User: Bacterial thioredoxin has a shallow active-site surface, where an exposed tryptophan and nonpolar side chains lie among polar groups. How can a nanobody grip it with no deep pocket to fill?

Target: MISEIKDTNFAEIIKSSSEPVVVDFWASWCGPCKMLAPVIDEISGEIGDKAKFFKLNVDENPVTSTQYKIASIPTVMVLKNGEVVDTLVGFRPKDAIKSVIEKHI

Starting nanobody: EVQLVESGGGLVQPGGSLTLSCAASGFTISSYIMAWYRQAPGKKRELVAGISSGGITAYMDSVKGRFTISRDNAKNSVYLQMNSLRAEDTAVYYCAREEPSPPVREEDIHWGQGTLVTVSS

Model: It has to cover nonpolar surface while satisfying the polar groups it buries. The starting design has no reliably predicted binding pose. All structures and binding outcomes here are computational estimates, not measurements. Numbering runs sequentially along each chain, not by an antibody scheme.

User: Could the first trial, T57I/P102S, cost the binder some of its grip?

Model: No, the predicted grip tightens, and this becomes the running best. A pose emerges in which binder I57, in CDR2, makes backbone-to-backbone hydrogen bonds with target A71 and I73, while S102, in CDR3, grazes target S28. The mutations arrive together, so this trial credits neither alone.

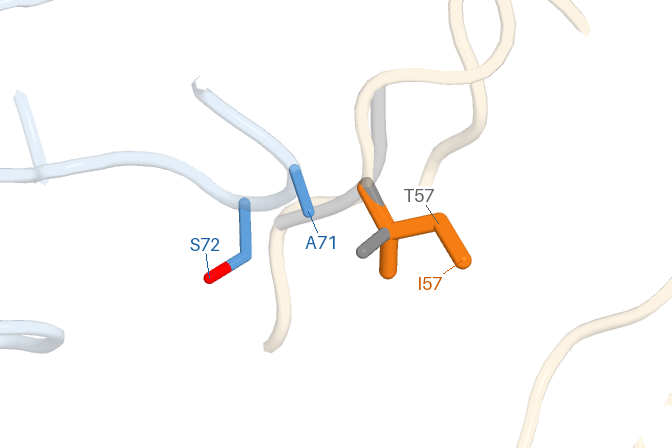
T57I beside target A71 and S72, with the old side chain gray, the new one orange and target residues blue. Here and below, any dashes link polar atoms that lie close in one sampled model; a bond that most other predictions lack is treated as absent in the text.

User: Does the E98R variant outperform the running best?

Model: Yes, it is predicted to, and it is carried forward. In CDR3, E98 only brushes target W29, whereas R98 rests against it. Arginine's long chain and flat, positive tip probably suit the electron-rich indole ring better than a carboxylate does.

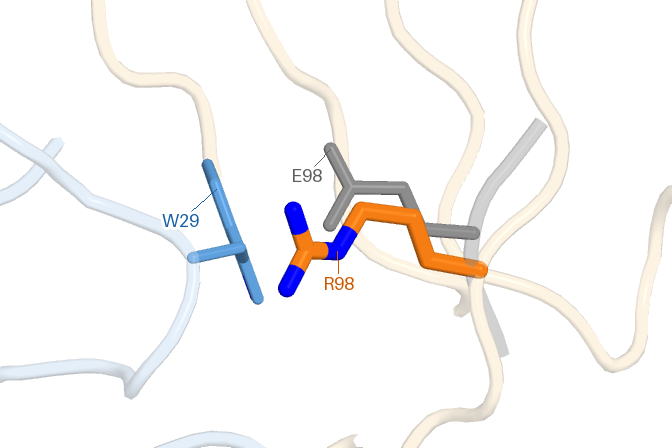
E98R beside target W29.

User: How does I56K/A58L fare against the running best?

Model: It fares far worse in the prediction. In CDR2, I56 nestles against target V58, I70, S72 and I73, and binder A58 against target W29, C30 and I73. The variant has no dependable pose. Burying a charge, crowding a small space, or both could be responsible.

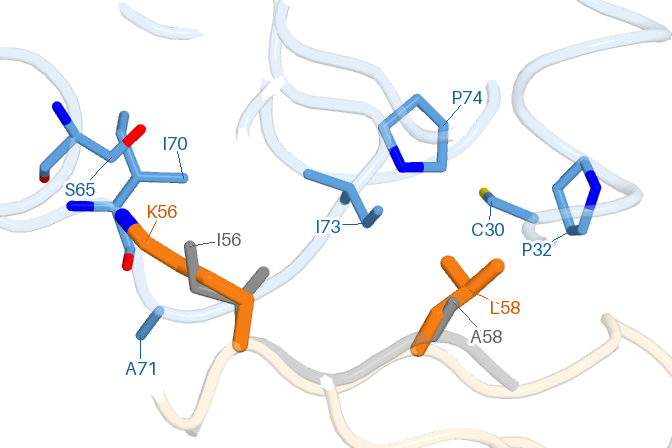
I56K/A58L laid onto the earlier pose, near target C30, P32, I70 and I73.

User: Is G50V likely to be harmful to binding?

Model: Yes, it is expected to be very harmful. G50 in CDR2 lies at the edge of target W29, and with valine no convincing pose remains. There may be no room for a side chain.

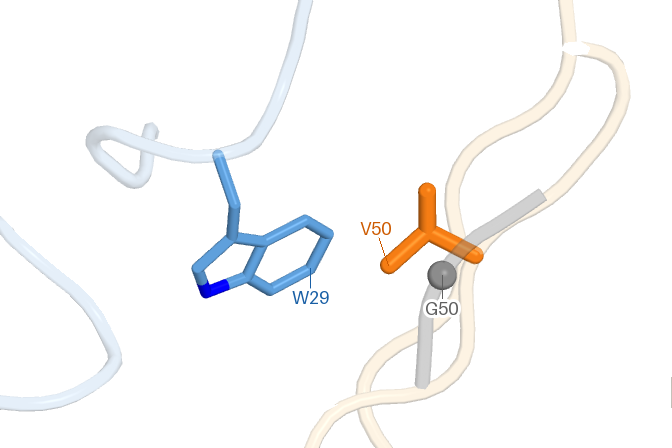
G50V beside target W29.

User: Frankly, is I57S/S102L bad news for binding?

Model: Yes, predicted binding suffers. Binder S57 keeps the backbone bonds to target A71 and I73. Binder S102 now skims target S28, N57 and E60, and leucine reaches only the latter two. Losing isoleucine's preference for an extended backbone could matter, as could placing leucine by polar residues.

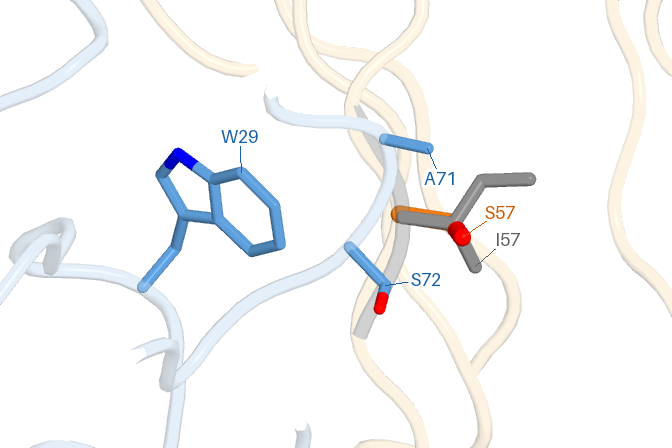
I57S with target W29, A71 and S72.

User: Does S102Y/V104F improve recognition of the target?

Model: No, modelled recognition worsens. Binder Y102 retains only a light touch on target E60, and F104, also in CDR3, grazes target S28 just as valine does. The rings seem to add bulk without useful packing.

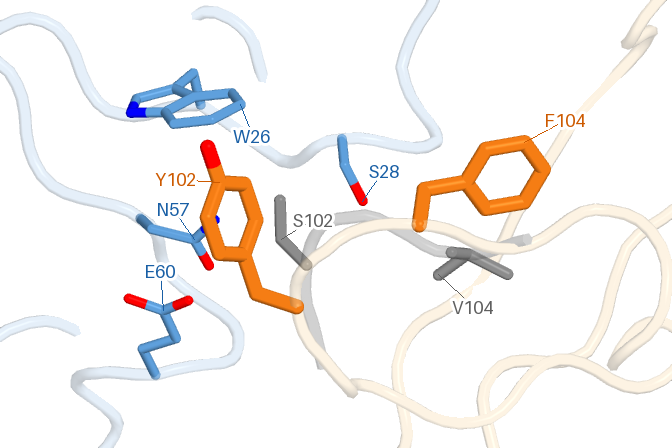
S102Y/V104F near target W26, S28, N57 and E60.

User: Could A58F loosen the binder's grip?

Model: Yes, the computed grip loosens sharply. Alanine's methyl group fits against target W29, C30 and I73, but with phenylalanine the binder cannot be placed reliably. The ring is probably too large, however well it matches the nonpolar surroundings.

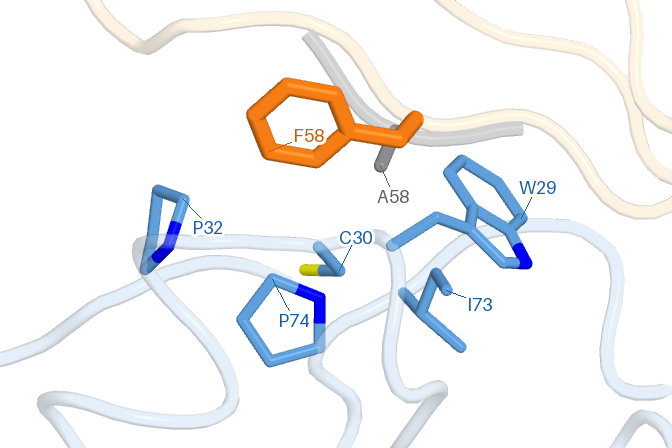
A58F among target W29, C30, P32 and I73.

User: Does P100E outperform the running best?

Model: No, it is predicted to underperform by a wide margin. P100 in CDR3 hardly meets target D59, while glutamate presses against it, bringing two negative charges together. Repulsion is the likely cost, perhaps along with the loss of proline's rigidity.

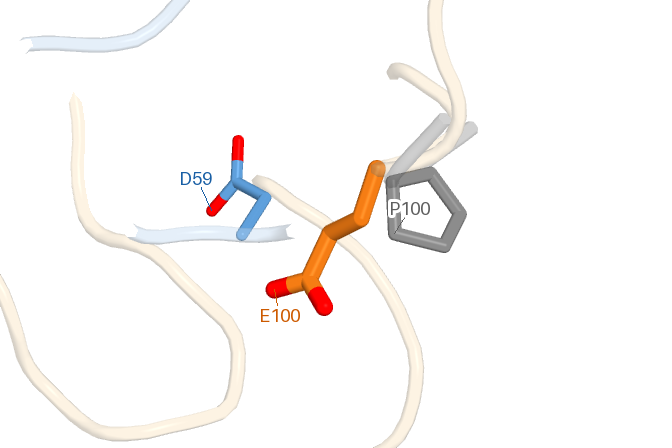
P100E beside target D59.

User: How does R98Y/S102Y fare?

Model: Far worse, by prediction. Binder R98's packing against target W29 and binder S102's light contacts give way to an uncertain pose. Tyrosine at 102 has now appeared in two losing variants, but never alone, so the blame cannot be assigned.

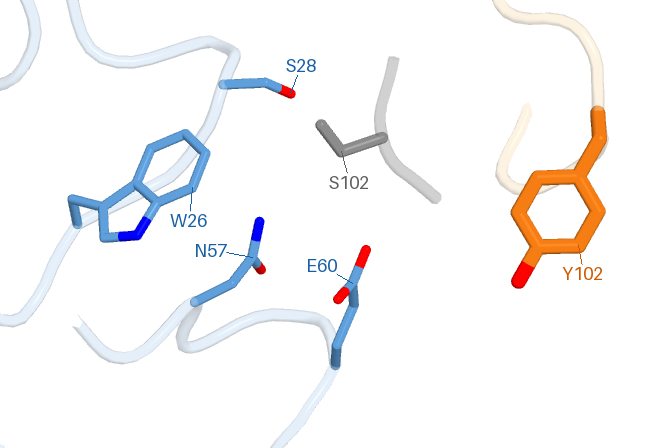
S102Y laid onto the earlier pose, near target W26, S28, N57 and E60.

User: Is G50R likely to harm binding?

Model: Yes, the predicted harm is severe. Glycine's faint contact with target W29 is replaced by no trustworthy pose at all. Since nonpolar valine and charged arginine both fail, limited space or a need for glycine's flexibility is a better explanation than charge.

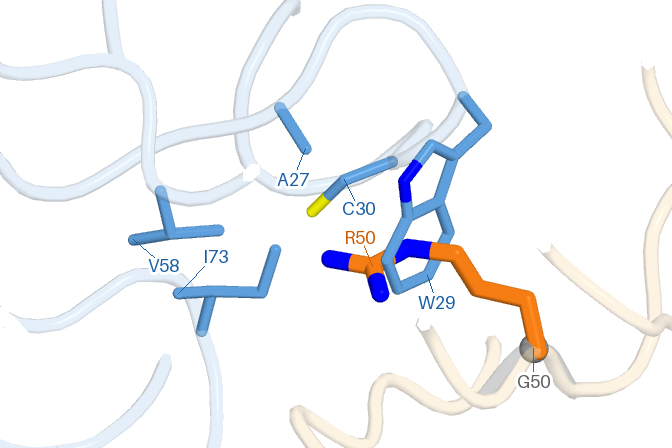
G50R laid onto the earlier pose, near target W29, C30, V58 and I73.

User: Is A58K bad news?

Model: Yes, modelled binding suffers badly. Alanine's fit against target W29, C30 and I73 is lost, and no clear pose emerges. Lysine may pay for burying a charge, but what it shares with phenylalanine is greater size.

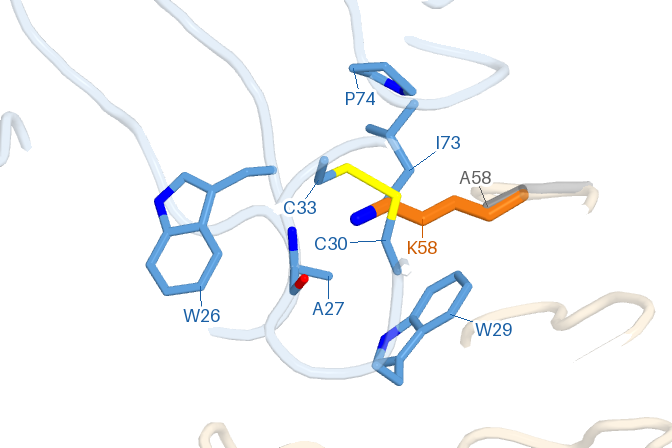
A58K laid onto the earlier pose, near target W29, C30, C33 and I73.

User: Does I56L confer better recognition?

Model: No, predicted recognition worsens greatly. Leucine keeps target V58 and I70 and gains A71, but loses S72 and I73. The two side chains are equal in size and both nonpolar, so the position of the branch appears to matter.

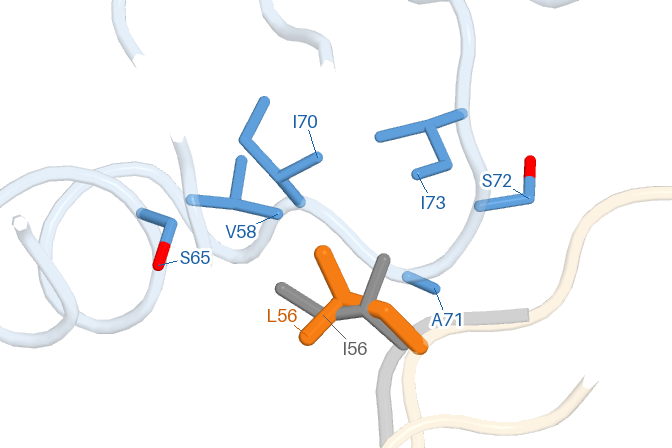
I56L among target V58, I70, A71, S72 and I73.

User: Could R98E/S102P cost the binder some grip?

Model: Yes, a great deal of its predicted grip. Both positions revert to their starting residues: binder E98 again only brushes target W29, and binder P102 leans on target E60. The drop exceeds the earlier gain from E98R alone, which suggests that S102 also contributes.

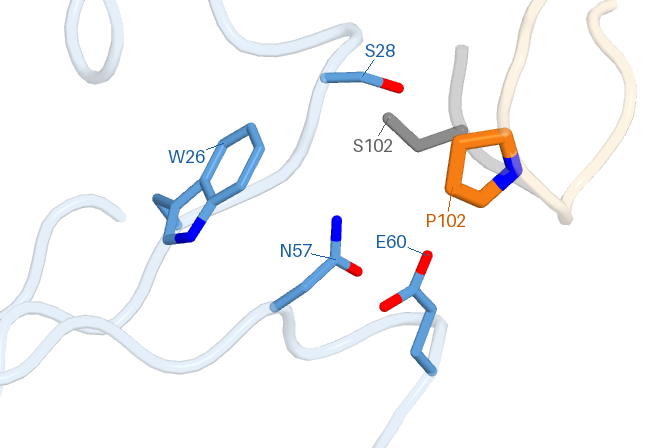
S102P near target W26, S28, N57 and E60.

User: Does A58L by itself outperform the running best?

Model: No, it underperforms heavily in the prediction. Leucine keeps target W29, C30 and I73 and adds P32, which binder M60 now meets too. These extra contacts do not explain the loss, though it fits the idea that anything larger than alanine strains the fit here.

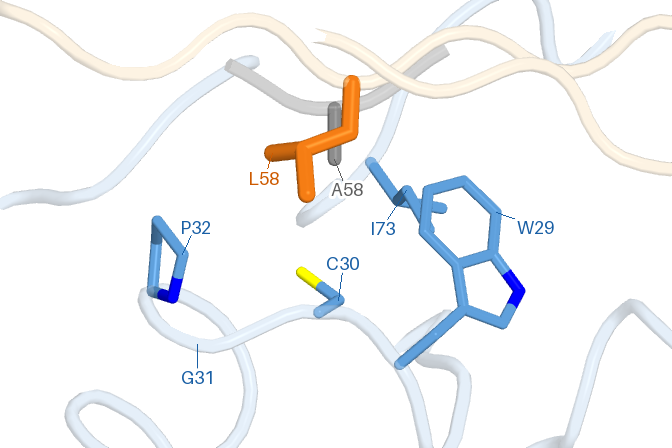
A58L among target W29, C30, P32 and I73.

User: How does I33T/I57T fare by comparison with the running best?

Model: It is predicted to fare worse. In CDR1, T33 lies against target W29 as I33 does, and binder T57 keeps the backbone bonds to target A71 and I73. The contacts offer no explanation, although both mutations reduce nonpolar surface.

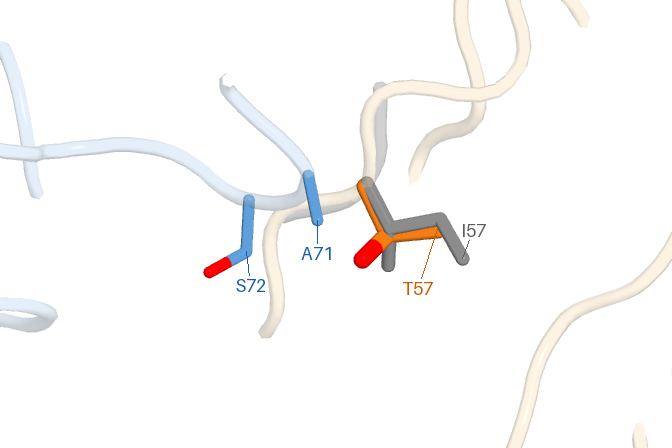
I57T beside target A71 and S72.

User: Is S53T likely to be harmful?

Model: No, it is predicted to be beneficial, and it joins the running best. Neither serine nor threonine at this CDR2 position keeps a lasting contact with the target, so the benefit may be indirect, perhaps through loop shape.

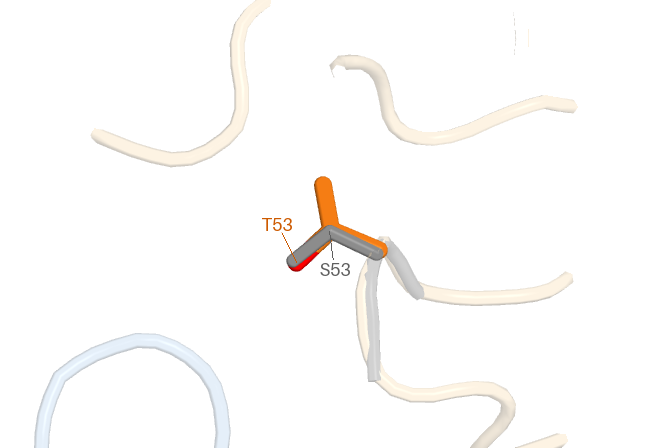
S53T, with no target residue near enough to draw.

User: Which design is best overall?

Model: The one carrying S53T/T57I/E98R/P102S. It is predicted to bind far better than the start, with a confidently modelled interface.

Final sequence: EVQLVESGGGLVQPGGSLTLSCAASGFTISSYIMAWYRQAPGKKRELVAGISTGGIIAYMDSVKGRFTISRDNAKNSVYLQMNSLRAEDTAVYYCARREPSSPVREEDIHWGQGTLVTVSS

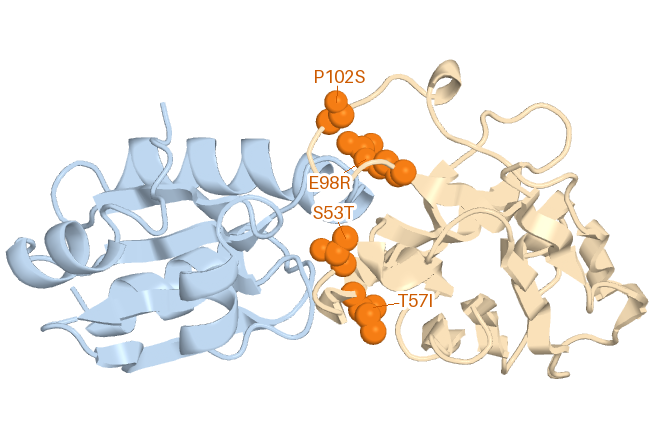
The final complex, with the target pale blue, the binder pale orange and side chains that differ from the start as orange spheres.

User: So what does this target want from a binder?

Model: The predictions favor surrounding target W29 with binder I33, framework L47, A58 and R98, whose arginine also hydrogen-bonds to target S28 in the final design. Alongside, binder I56 fits the patch around target V58, I70 and I73, and binder I57 pairs its backbone with target A71 and I73. Framework D61 rests against target F91.

On the binder, they favor glycine at 50, alanine at 58, isoleucine over leucine at 56, arginine over glutamate at 98, and threonine at 53. Isoleucine at 33 and 57 and serine at 102 also look preferable, though that evidence comes from paired mutations. They argue against added bulk at 50 or 58, a negative charge beside target D59 and, less firmly, large side chains at 102 and 104.